# Side-chain changes in a minibinder against shikimate kinase

The starting design is a 73-residue, three-helix minibinder modelled against shikimate kinase from Candidatus Edwardsbacteria. All structures and binding outcomes here are computed rather than measured, and may be mistaken.

Target sequence: MDLIFIYGPPASGKLTVAKKLAKLTGFKIFHNHLTFDSIAPIFDFGTPAFAETATAMRFKVFETACKYGLKGLIFTYCYDHPQDDKFVKQTIRVVAKNGGRVRFVQLYCGREELFKRVGDASRRKHGKIKSTAKLKLVLKQWDLFTPMPYGNSLKLDNTRLSPLKAAQMIRDHYKL

Starting binder: MRQLILDGIDLAIDAAEKLPDMREFLKLVRRQFRTSPQLDPEDGMKFLKFYFDDVFEGVQVLEYEAANGDDDN

In silico complex, binder last:
Amino acid sequence: MDLIFIYGPPASGKLTVAKKLAKLTGFKIFHNHLTFDSIAPIFDFGTPAFAETATAMRFKVFETACKYGLKGLIFTYCYDHPQDDKFVKQTIRVVAKNGGRVRFVQLYCGREELFKRVGDASRRKHGKIKSTAKLKLVLKQWDLFTPMPYGNSLKLDNTRLSPLKAAQMIRDHYKL
Amino acid sequence: MRQLILDGIDLAIDAAEKLPDMREFLKLVRRQFRTSPQLDPEDGMKFLKFYFDDVFEGVQVLEYEAANGDDDN
């Protein structure tokens, strides 16, 4: 089983690329949000119970996908350096322990392009100036641009690539 | 940290105008975070990142499909 781990900042196009890759390979897409939608009606967002349950469900999906012989699973992730390093390391361990491989893809765009994409979407109701200040403060909380350090990533600059071309490069690089 | 998380949820709600199920879900998340007696701001900030990502990646899908066509051929 190949876990295709596509990471990058919000609005980097991870989901558009994932959808094209799924069509090319027949692999399933695992969205983090499906996990959170199941939990939030039971455990309040921002509590230890929410965090514990969310973590357990993610790794159970990876483990089970390997155990029951899925050919591949596409996982998109907003990697925050170094806060997410424990999750990345544990993902590698869980998948390897169960006979799979993790295939890393970094989708990146420049910091200014990220601010433009996220800002344009957020400012539809309130104007650019007010939303820009709050957006900058929120985005400062995370380092979304440092690549994860625990393996070789295929690096793709999505400012110049169509989602289909990016998906083809992923398929060809990892021989999917 | 608490107000910054609430501001981040509000930014995501505003961006989710064309994602109505996610927008309503984010309103639930906002109420829970505002009123929860067991709030952990570090967990709140960590999971805000994922909802933020889901919304803006979802917006990118909608905008790409509107500009380039989708599977409806």
């Amino acid at each position: 089983m190949d876990l295709i781990f596509i990471y990058g900042p919000p609005a980097s196009g991870k989901l558009t690329v994932a959808k094209k890759l799924a069509k090319l390979t027949g692999f399933k897409i695992f969205h983090n949000h499906l996990t959170f939608d199941s939990i939030a009606p039971i455990f309040d967002f921002g509590t230890p119970a929410f965090a514990e349950t969310a973590t357990a469900m993610r790794f159970k999906v990876f483990e089970t996908a390997c155990k029951y012989g899925l050919k591949g699973l596409i996982f998109t992730y907003c990697y925050d350096h170094p806060q997410d390093d424990k999750f990345v390391k544990q993902t590698i361990r869980v998948v390897a322990k169960n006979g799979g491989r993790v295939r890393f893809v970094q989708l990146y765009c420049g910091r200014e392009e990220l601010f433009k994409r996220v800002g344009d979407a957020s400012r539809r109701k309130h104007g650019k100036i007010k939303s820009t200040a709050k957006l900058k403060l929120v985005l400062k909380q995370w380092d979304l641009f440092t690549p994860m350090p625990y393996g070789n990533s295929l690096k793709l600059d999505n400012t110049r690539l169509s989602p289909l071309k990016a998906a083809q490069m992923i398929r060809d690089h990892y021989k999917l | 940290m608490r107000q910054l998380i609430l501001d981040g949820i509000d930014l995501a709600i505003d961006a989710a105008e064309k994602l109505p199920d996610m927008r309503e879900f984010l309103k639930l998340v906002r109420r829970q975070f505002r009123t929860s007696p067991q709030l952990d701001p570090e967990d709140g900030m960590k999971f805000l990142k994922f909802y933020f990502d889901d919304v803006f990646e979802g917006v990118q899908v909608l905008e790409y499909e509107a500009a380039n066509g989708d599977d409806d051929n």

Helix 3 supplies most of the interface. Its Glu57 reaches into the target's phosphate-binding loop at Ala11 to Leu15, its Lys49 pairs with target Asp84, and its aromatic side chains cover hydrophobic patches around target Phe45 and Trp142. Helix 1 lies along target Ser131 to Gln141, while helix 2 and the following loop meet target Asp37 to Gly46.

Each mutant is compared with its parent, the best design up to that point. Residues belong to the binder unless marked as the target's.

## 1. K46H and F47Y

K46H with F47Y improves predicted binding, and both are carried forward. His46 touches target Gln83, as the lysine does. Tyr47 keeps the ring's place among target Phe36, Phe45 and Phe50 and adds a hydrogen bond to the backbone of target Ala51. That bond may help, although Gln60 also gains bonds to the target backbone, and neither mutation is tested alone.

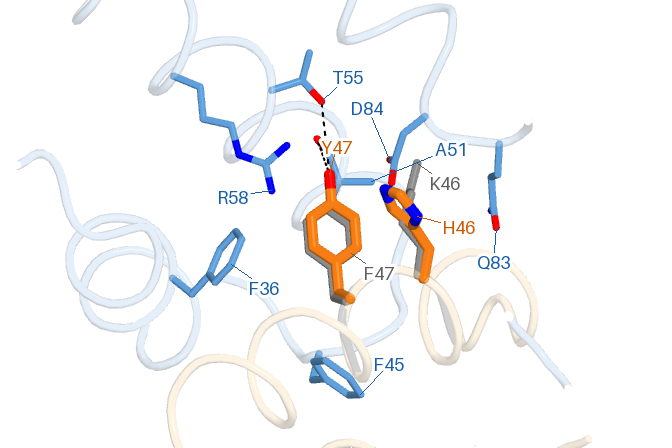
F47Y and K46H near target Phe36, Phe45, Ala51 and Gln83, with old side chains gray, new ones orange and target residues blue. Each close-up shows one of several predicted models, with close polar atoms joined by dashes; only those that persist from model to model count as bonds in the text.

## 2. D43L and F56L

With D43L and F56L, predicted binding is essentially unchanged, so the parent stays. Leu43 extends the aspartate's contact with target Ala51 across target Gly46, Thr47 and Pro48. Leu56 keeps most of the phenylalanine's neighbors but loses target Ala121. A gain and a loss may cancel, or both may matter little.

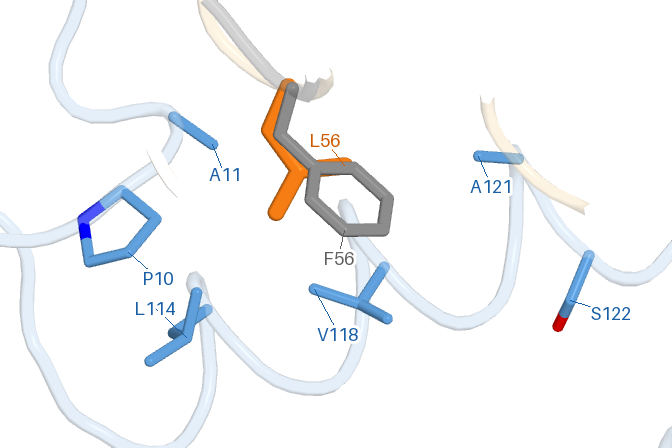
F56L beside target Pro10, Ala11, Val118 and Ala121.

## 3. Q60N and D70Q

Q60N with D70Q is disfavored by the calculation and is dropped. The shorter Asn60 hydrogen-bonds to target Thr16 instead of the backbone of target Ala11 and Gly13. Position 70 has no lasting contact in either form. This points tentatively to asparagine fitting poorly, without showing that the original bonds are needed.

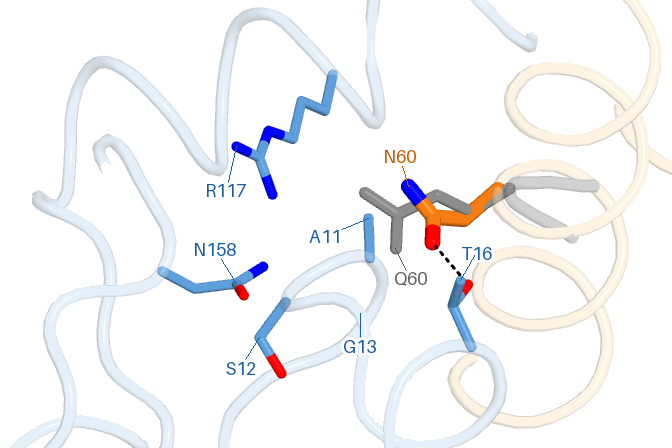
Q60N near target Ala11, Gly13 and Thr16.

## 4. D40N and F56Y

The D40N, F56Y mutant has reduced predicted binding and is set aside. Tyr56 retains the ring's packing and adds a hydrogen bond to target Ser122, but Asn40 loses the backbone-to-backbone bond with target Gly46. A shifted binder loop or the cost of stripping water from the new hydroxyl could be responsible.

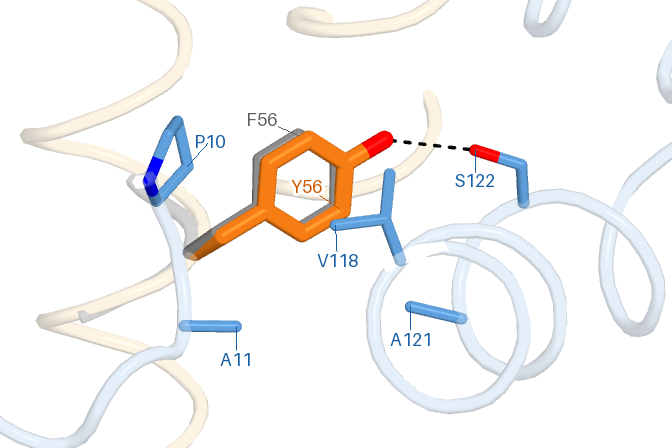
F56Y among target Pro10, Val118, Ala121 and Ser122.

## 5. G8M and L48V

Combining G8M and L48V sharply reduces predicted binding, and the parent stands. Gly8 only grazes target Val138, whereas Met8 presses against it and target Trp142. Val48 gives up the leucine's contact with that tryptophan. Leu11 and Phe52 also lose contacts nearby, suggesting that the added bulk at position 8 may wedge the surfaces apart.

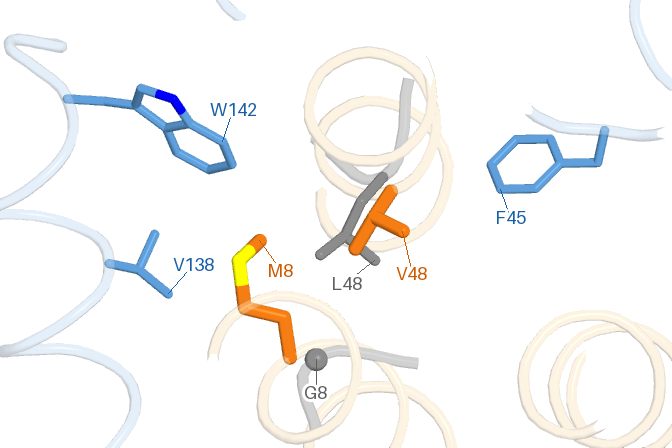
G8M and L48V with target Phe45, Val138 and Trp142.

## 6. F33V and Q60P

F33V with Q60P is strongly disfavored and is not kept. Val33 still meets target Phe45, but Pro60 loses the glutamine's hold on the phosphate-binding loop, and Val61 parts from target Leu15 and Thr16. Proline lacks the backbone NH that a helix uses for hydrogen bonding, so distortion of helix 3 is a plausible cause.

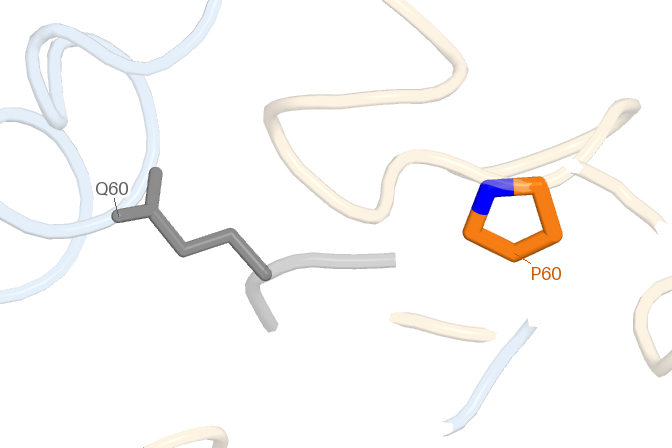
Q60P with the old binder laid onto the new pose, where no target residue is near enough to draw.

## 7. L39R and D70S

Predicted binding falls steeply with L39R and D70S, and both are discarded. In the parent, Leu39 rests against target Gly46, while Asp70 has no stable partner. The mutant cannot be placed reliably on the target, so its contacts are unknown. A long, charged arginine may be ill suited to this close approach between loops.

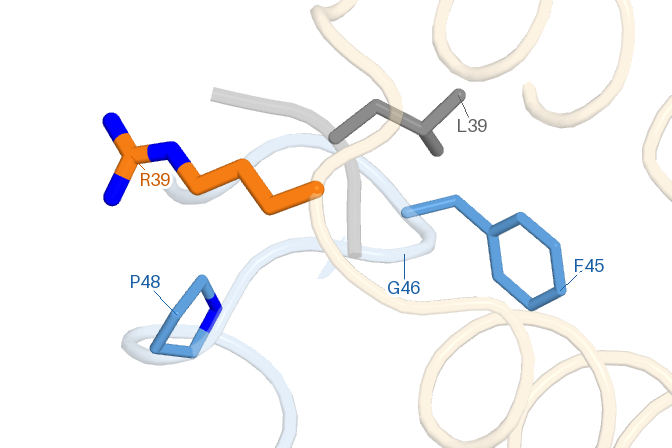
L39R laid onto the parent's pose, near target Phe45, Gly46 and Pro48.

## 8. M45L and E57Q

M45L and E57Q together greatly reduce predicted binding, leaving the parent in place. Leu45 preserves the packing against target Gln141 and Trp142. Gln57, however, loses the salt bridge to target Lys14 and the bonds to the backbone of target Ala11 through Lys14. Such loops cradle a phosphate's negative charge with their NH groups, so replacing a carboxylate with a neutral amide is the likelier cause.

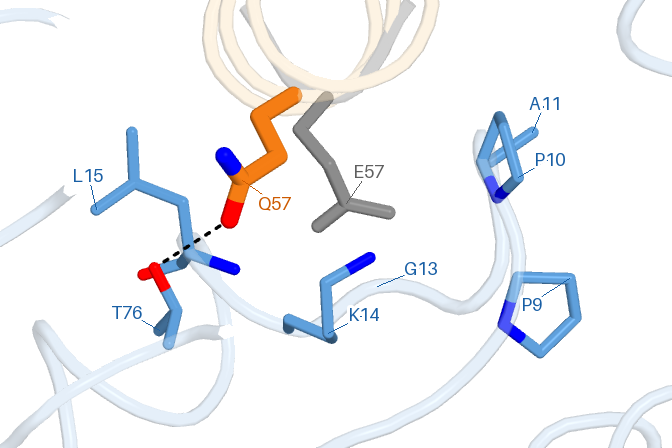
E57Q at the target loop around Ala11, Gly13, Lys14 and Leu15.

## 9. Q32I and K49S

The Q32I, K49S mutant is heavily disfavored by the calculation and goes no further. It has no dependable bound arrangement. In the parent, Gln32 bonds to the backbone of target Ala40 and Phe45, while Lys49 bonds to the backbone of target Cys78 and pairs with target Asp84. Isoleucine has no polar group and serine lacks lysine's reach and charge, so either loss could matter.

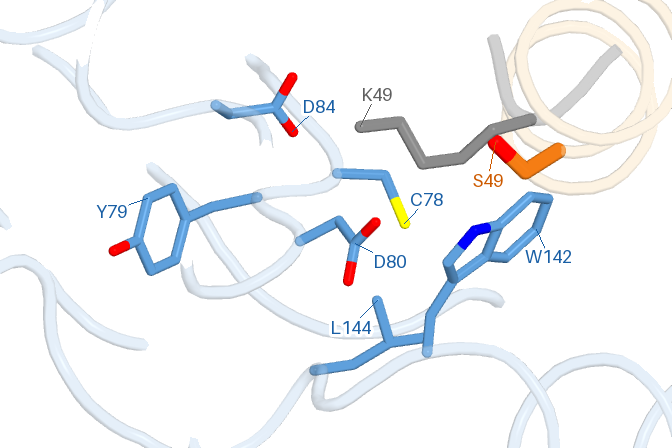
K49S near target Cys78, Asp80, Asp84 and Trp142.

## 10. D43I and Y51L

D43I with Y51L is favored by the calculation and becomes the parent. Ile43 adds target Gly46, Thr47 and Pro48 to the aspartate's contact with target Ala51. Leu51 stays on target Phe45 but leaves target Phe36, which Phe25 now touches. A nonpolar residue plausibly suits the uncharged patch at position 43, yet leucine makes the same contacts in mutant 2 without a net gain, so the credit cannot be assigned.

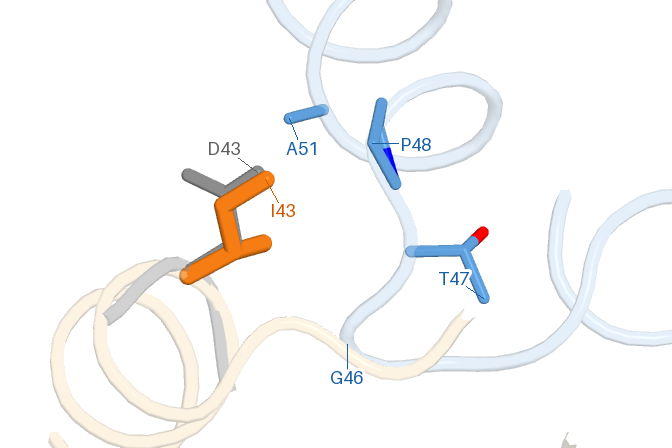
D43I against target Gly46, Thr47, Pro48 and Ala51.

## 11. L11H and F52W

L11H and F52W leave predicted binding about level and are not adopted. His11 trades packing on target Ser131, Lys134 and Leu135 for a bond to the backbone of target Val118. Trp52 touches the same residues as phenylalanine, including target Leu135, Val138 and Trp142. The pocket appears to accept a larger ring without an evident benefit.

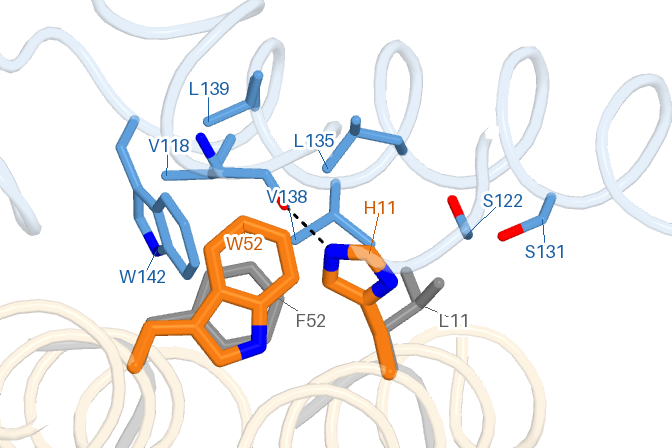
F52W and L11H among target Val118, Ser131, Leu135, Val138 and Trp142.

## 12. Q60M and D71E

Q60M with D71E makes little difference to predicted binding, and the parent is retained. Met60 replaces the glutamine's hydrogen bonds with packing against target Ala11, Gly13 and Arg117. Glu71 loses a marginal contact with target Lys20. Either the new packing compensates, or the bonds at position 60 contribute little.

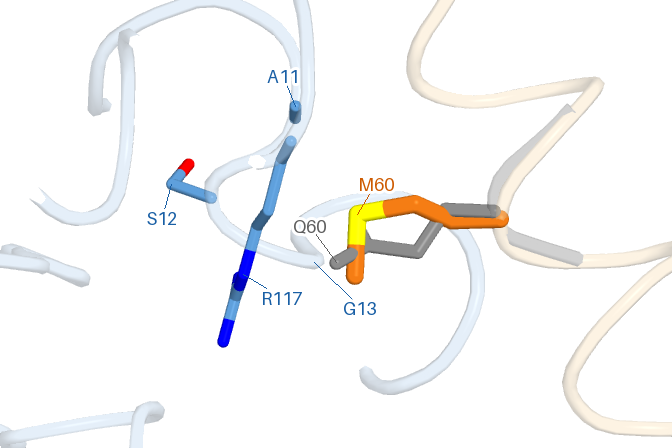
Q60M beside target Ala11, Gly13 and Arg117.

## 13. L11I and E63D

For L11I with E63D, the calculation shows no clear preference, so neither is kept. Ile11 holds target Lys134 and Leu135 but loses target Ser131. Asp63 forms a salt bridge with target Arg124, which the glutamate only brushes. Competition from water may limit the value of that pairing.

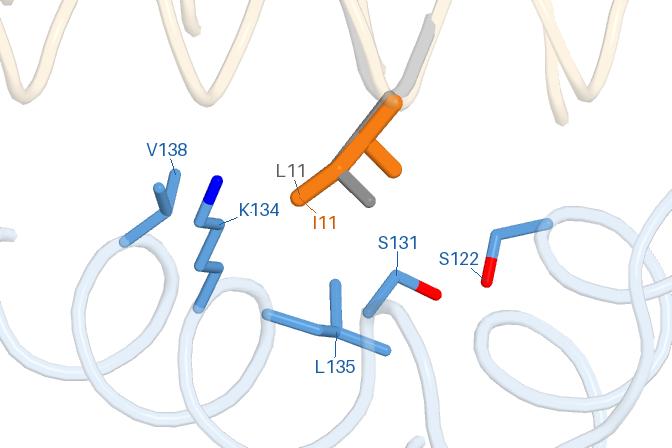
L11I near target Ser131, Lys134 and Leu135.

## 14. Q60A and N73D

The Q60A, N73D mutant roughly matches the parent in predicted binding and does not replace it. Ala60 merely skims target Thr16, and position 73 remains free of lasting contacts. The glutamine's hydrogen bonds therefore look dispensable in this parent, and their loss alone is a poor explanation for mutants 3 and 6.

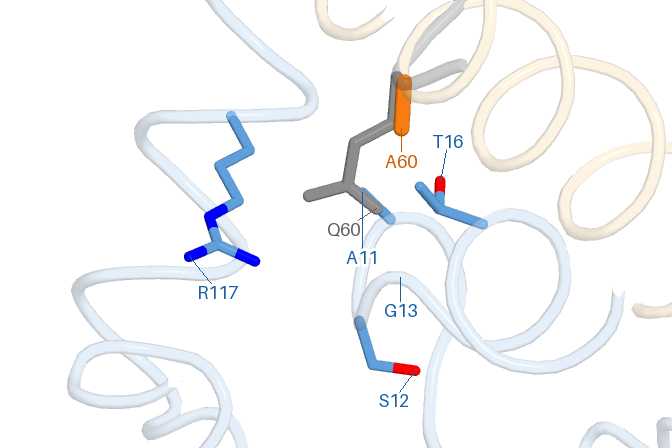
Q60A near target Ala11, Gly13 and Thr16.

## 15. L48A and V61I

After L48A and V61I, predicted binding is about the same, and the parent continues. Ala48 still touches target Trp142, as Ile5 now does, and Ile61 keeps the valine's contacts with target Leu15, Thr16 and Lys19. A large side chain seems unnecessary at position 48, which adds to the suspicion on G8M in mutant 5.

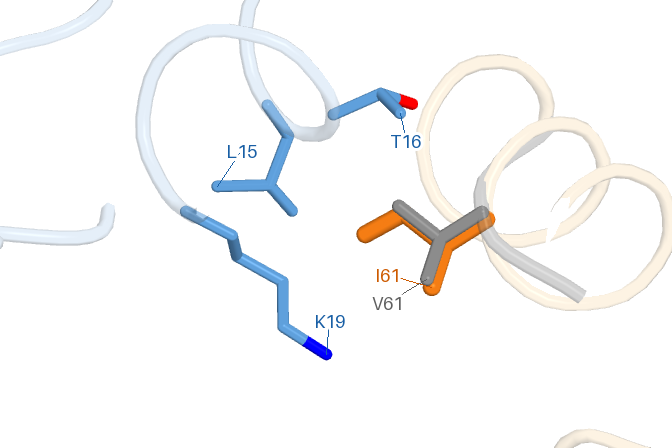
V61I against target Leu15, Thr16 and Lys19.

## 16. D53Q and D54T

D53Q with D54T is close to neutral in the calculation and is not carried forward. Gln53 exchanges a salt bridge to target Lys14 for hydrogen bonds to that lysine, target Thr76 and the backbone of target Cys78. Thr54 loses the bond to target Asn32 and rests on target His33. These charges appear replaceable, perhaps because new contacts compensate.

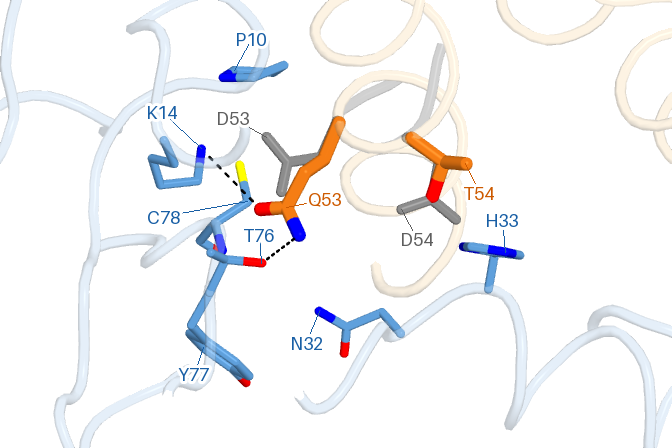
D53Q and D54T with target Lys14, Asn32, His33, Thr76 and Cys78.

## 17. F33W and L48E

F33W and L48E cause a large drop in predicted binding and are rejected. Trp33 stays on target Phe45 and bonds to its backbone. Glu48 leaves target Trp142 for a salt bridge with target Lys134, while Leu4 loses target Leu137, Val138 and Gln141. A charge in this hydrophobic region may displace helix 1, though the bulky Trp33 could also contribute.

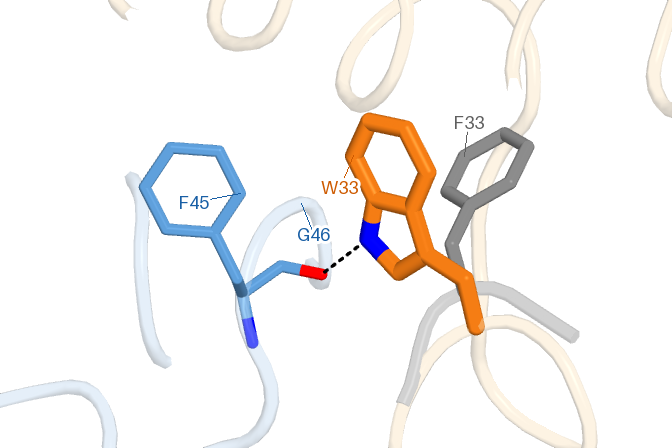
F33W beside target Phe45 and Gly46.

## 18. F33V and L39F

Pairing F33V with L39F improves predicted binding, and both are kept. Val33 retains target Phe45 but releases target Gly46, which Phe39 covers as the leucine does. Farther away, Asp14 gains a salt bridge with target Arg124. The local contacts do not clearly explain the gain, although the smaller valine may make room for the new ring. Its tolerance here also points to proline as the main problem in mutant 6.

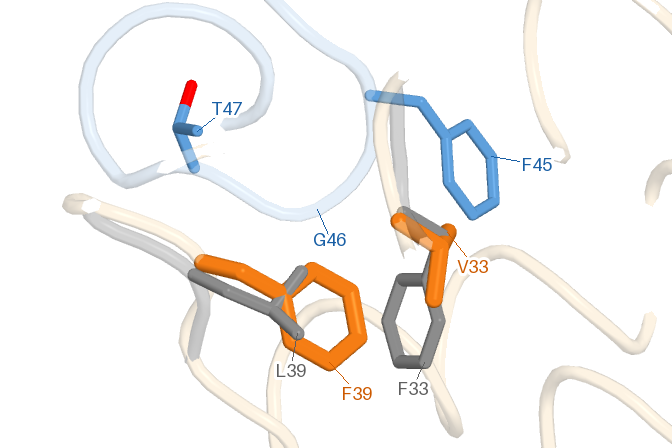
L39F and F33V near target Phe45, Gly46 and Thr47.

## The resulting design and what the target wants

Mutant 18 is the best design overall, with predicted binding far better than at the start. It carries F33V, L39F, D43I, K46H, F47Y and Y51L.

Final binder: MRQLILDGIDLAIDAAEKLPDMREFLKLVRRQVRTSPQFDPEIGMHYLKFLFDDVFEGVQVLEYEAANGDDDN

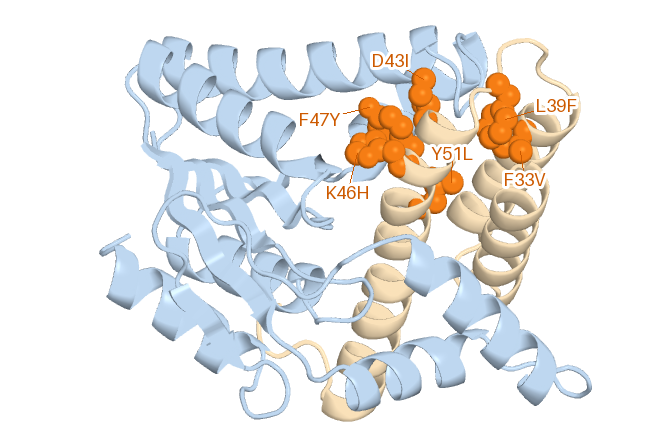
The final complex, with the target pale blue, the binder pale orange and side chains that differ from the start as orange spheres.

The predictions favor keeping a few polar anchors. The clearest is a carboxylate at position 57, seated in the target's phosphate-binding loop. Gln32 and Lys49, which both bond to the target backbone, are also worth preserving, although they are only tested together. So is the backbone bond from Asp40 to target Gly46.

Around these anchors, the calculation prefers nonpolar cover for target Phe45 to Ala51, supplied by Val33, Phe39, Ile43, Tyr47 and Leu51. These gains come from paired mutations, so individual shares are uncertain. The best design also keeps aromatic rings at positions 52 and 56 near target Pro10, and Leu4 against the target helix bearing Val138. Positions 11, 53, 54, 60, 61 and 63 accept some substitutions with little predicted effect.

The disfavored mutants advise against bulk at position 8, arginine at 39, glutamate at 48, a neutral amide at 57, and proline or asparagine at 60. A new hydrogen bond or salt bridge does not by itself promise better predicted binding, especially when existing packing is lost along the way.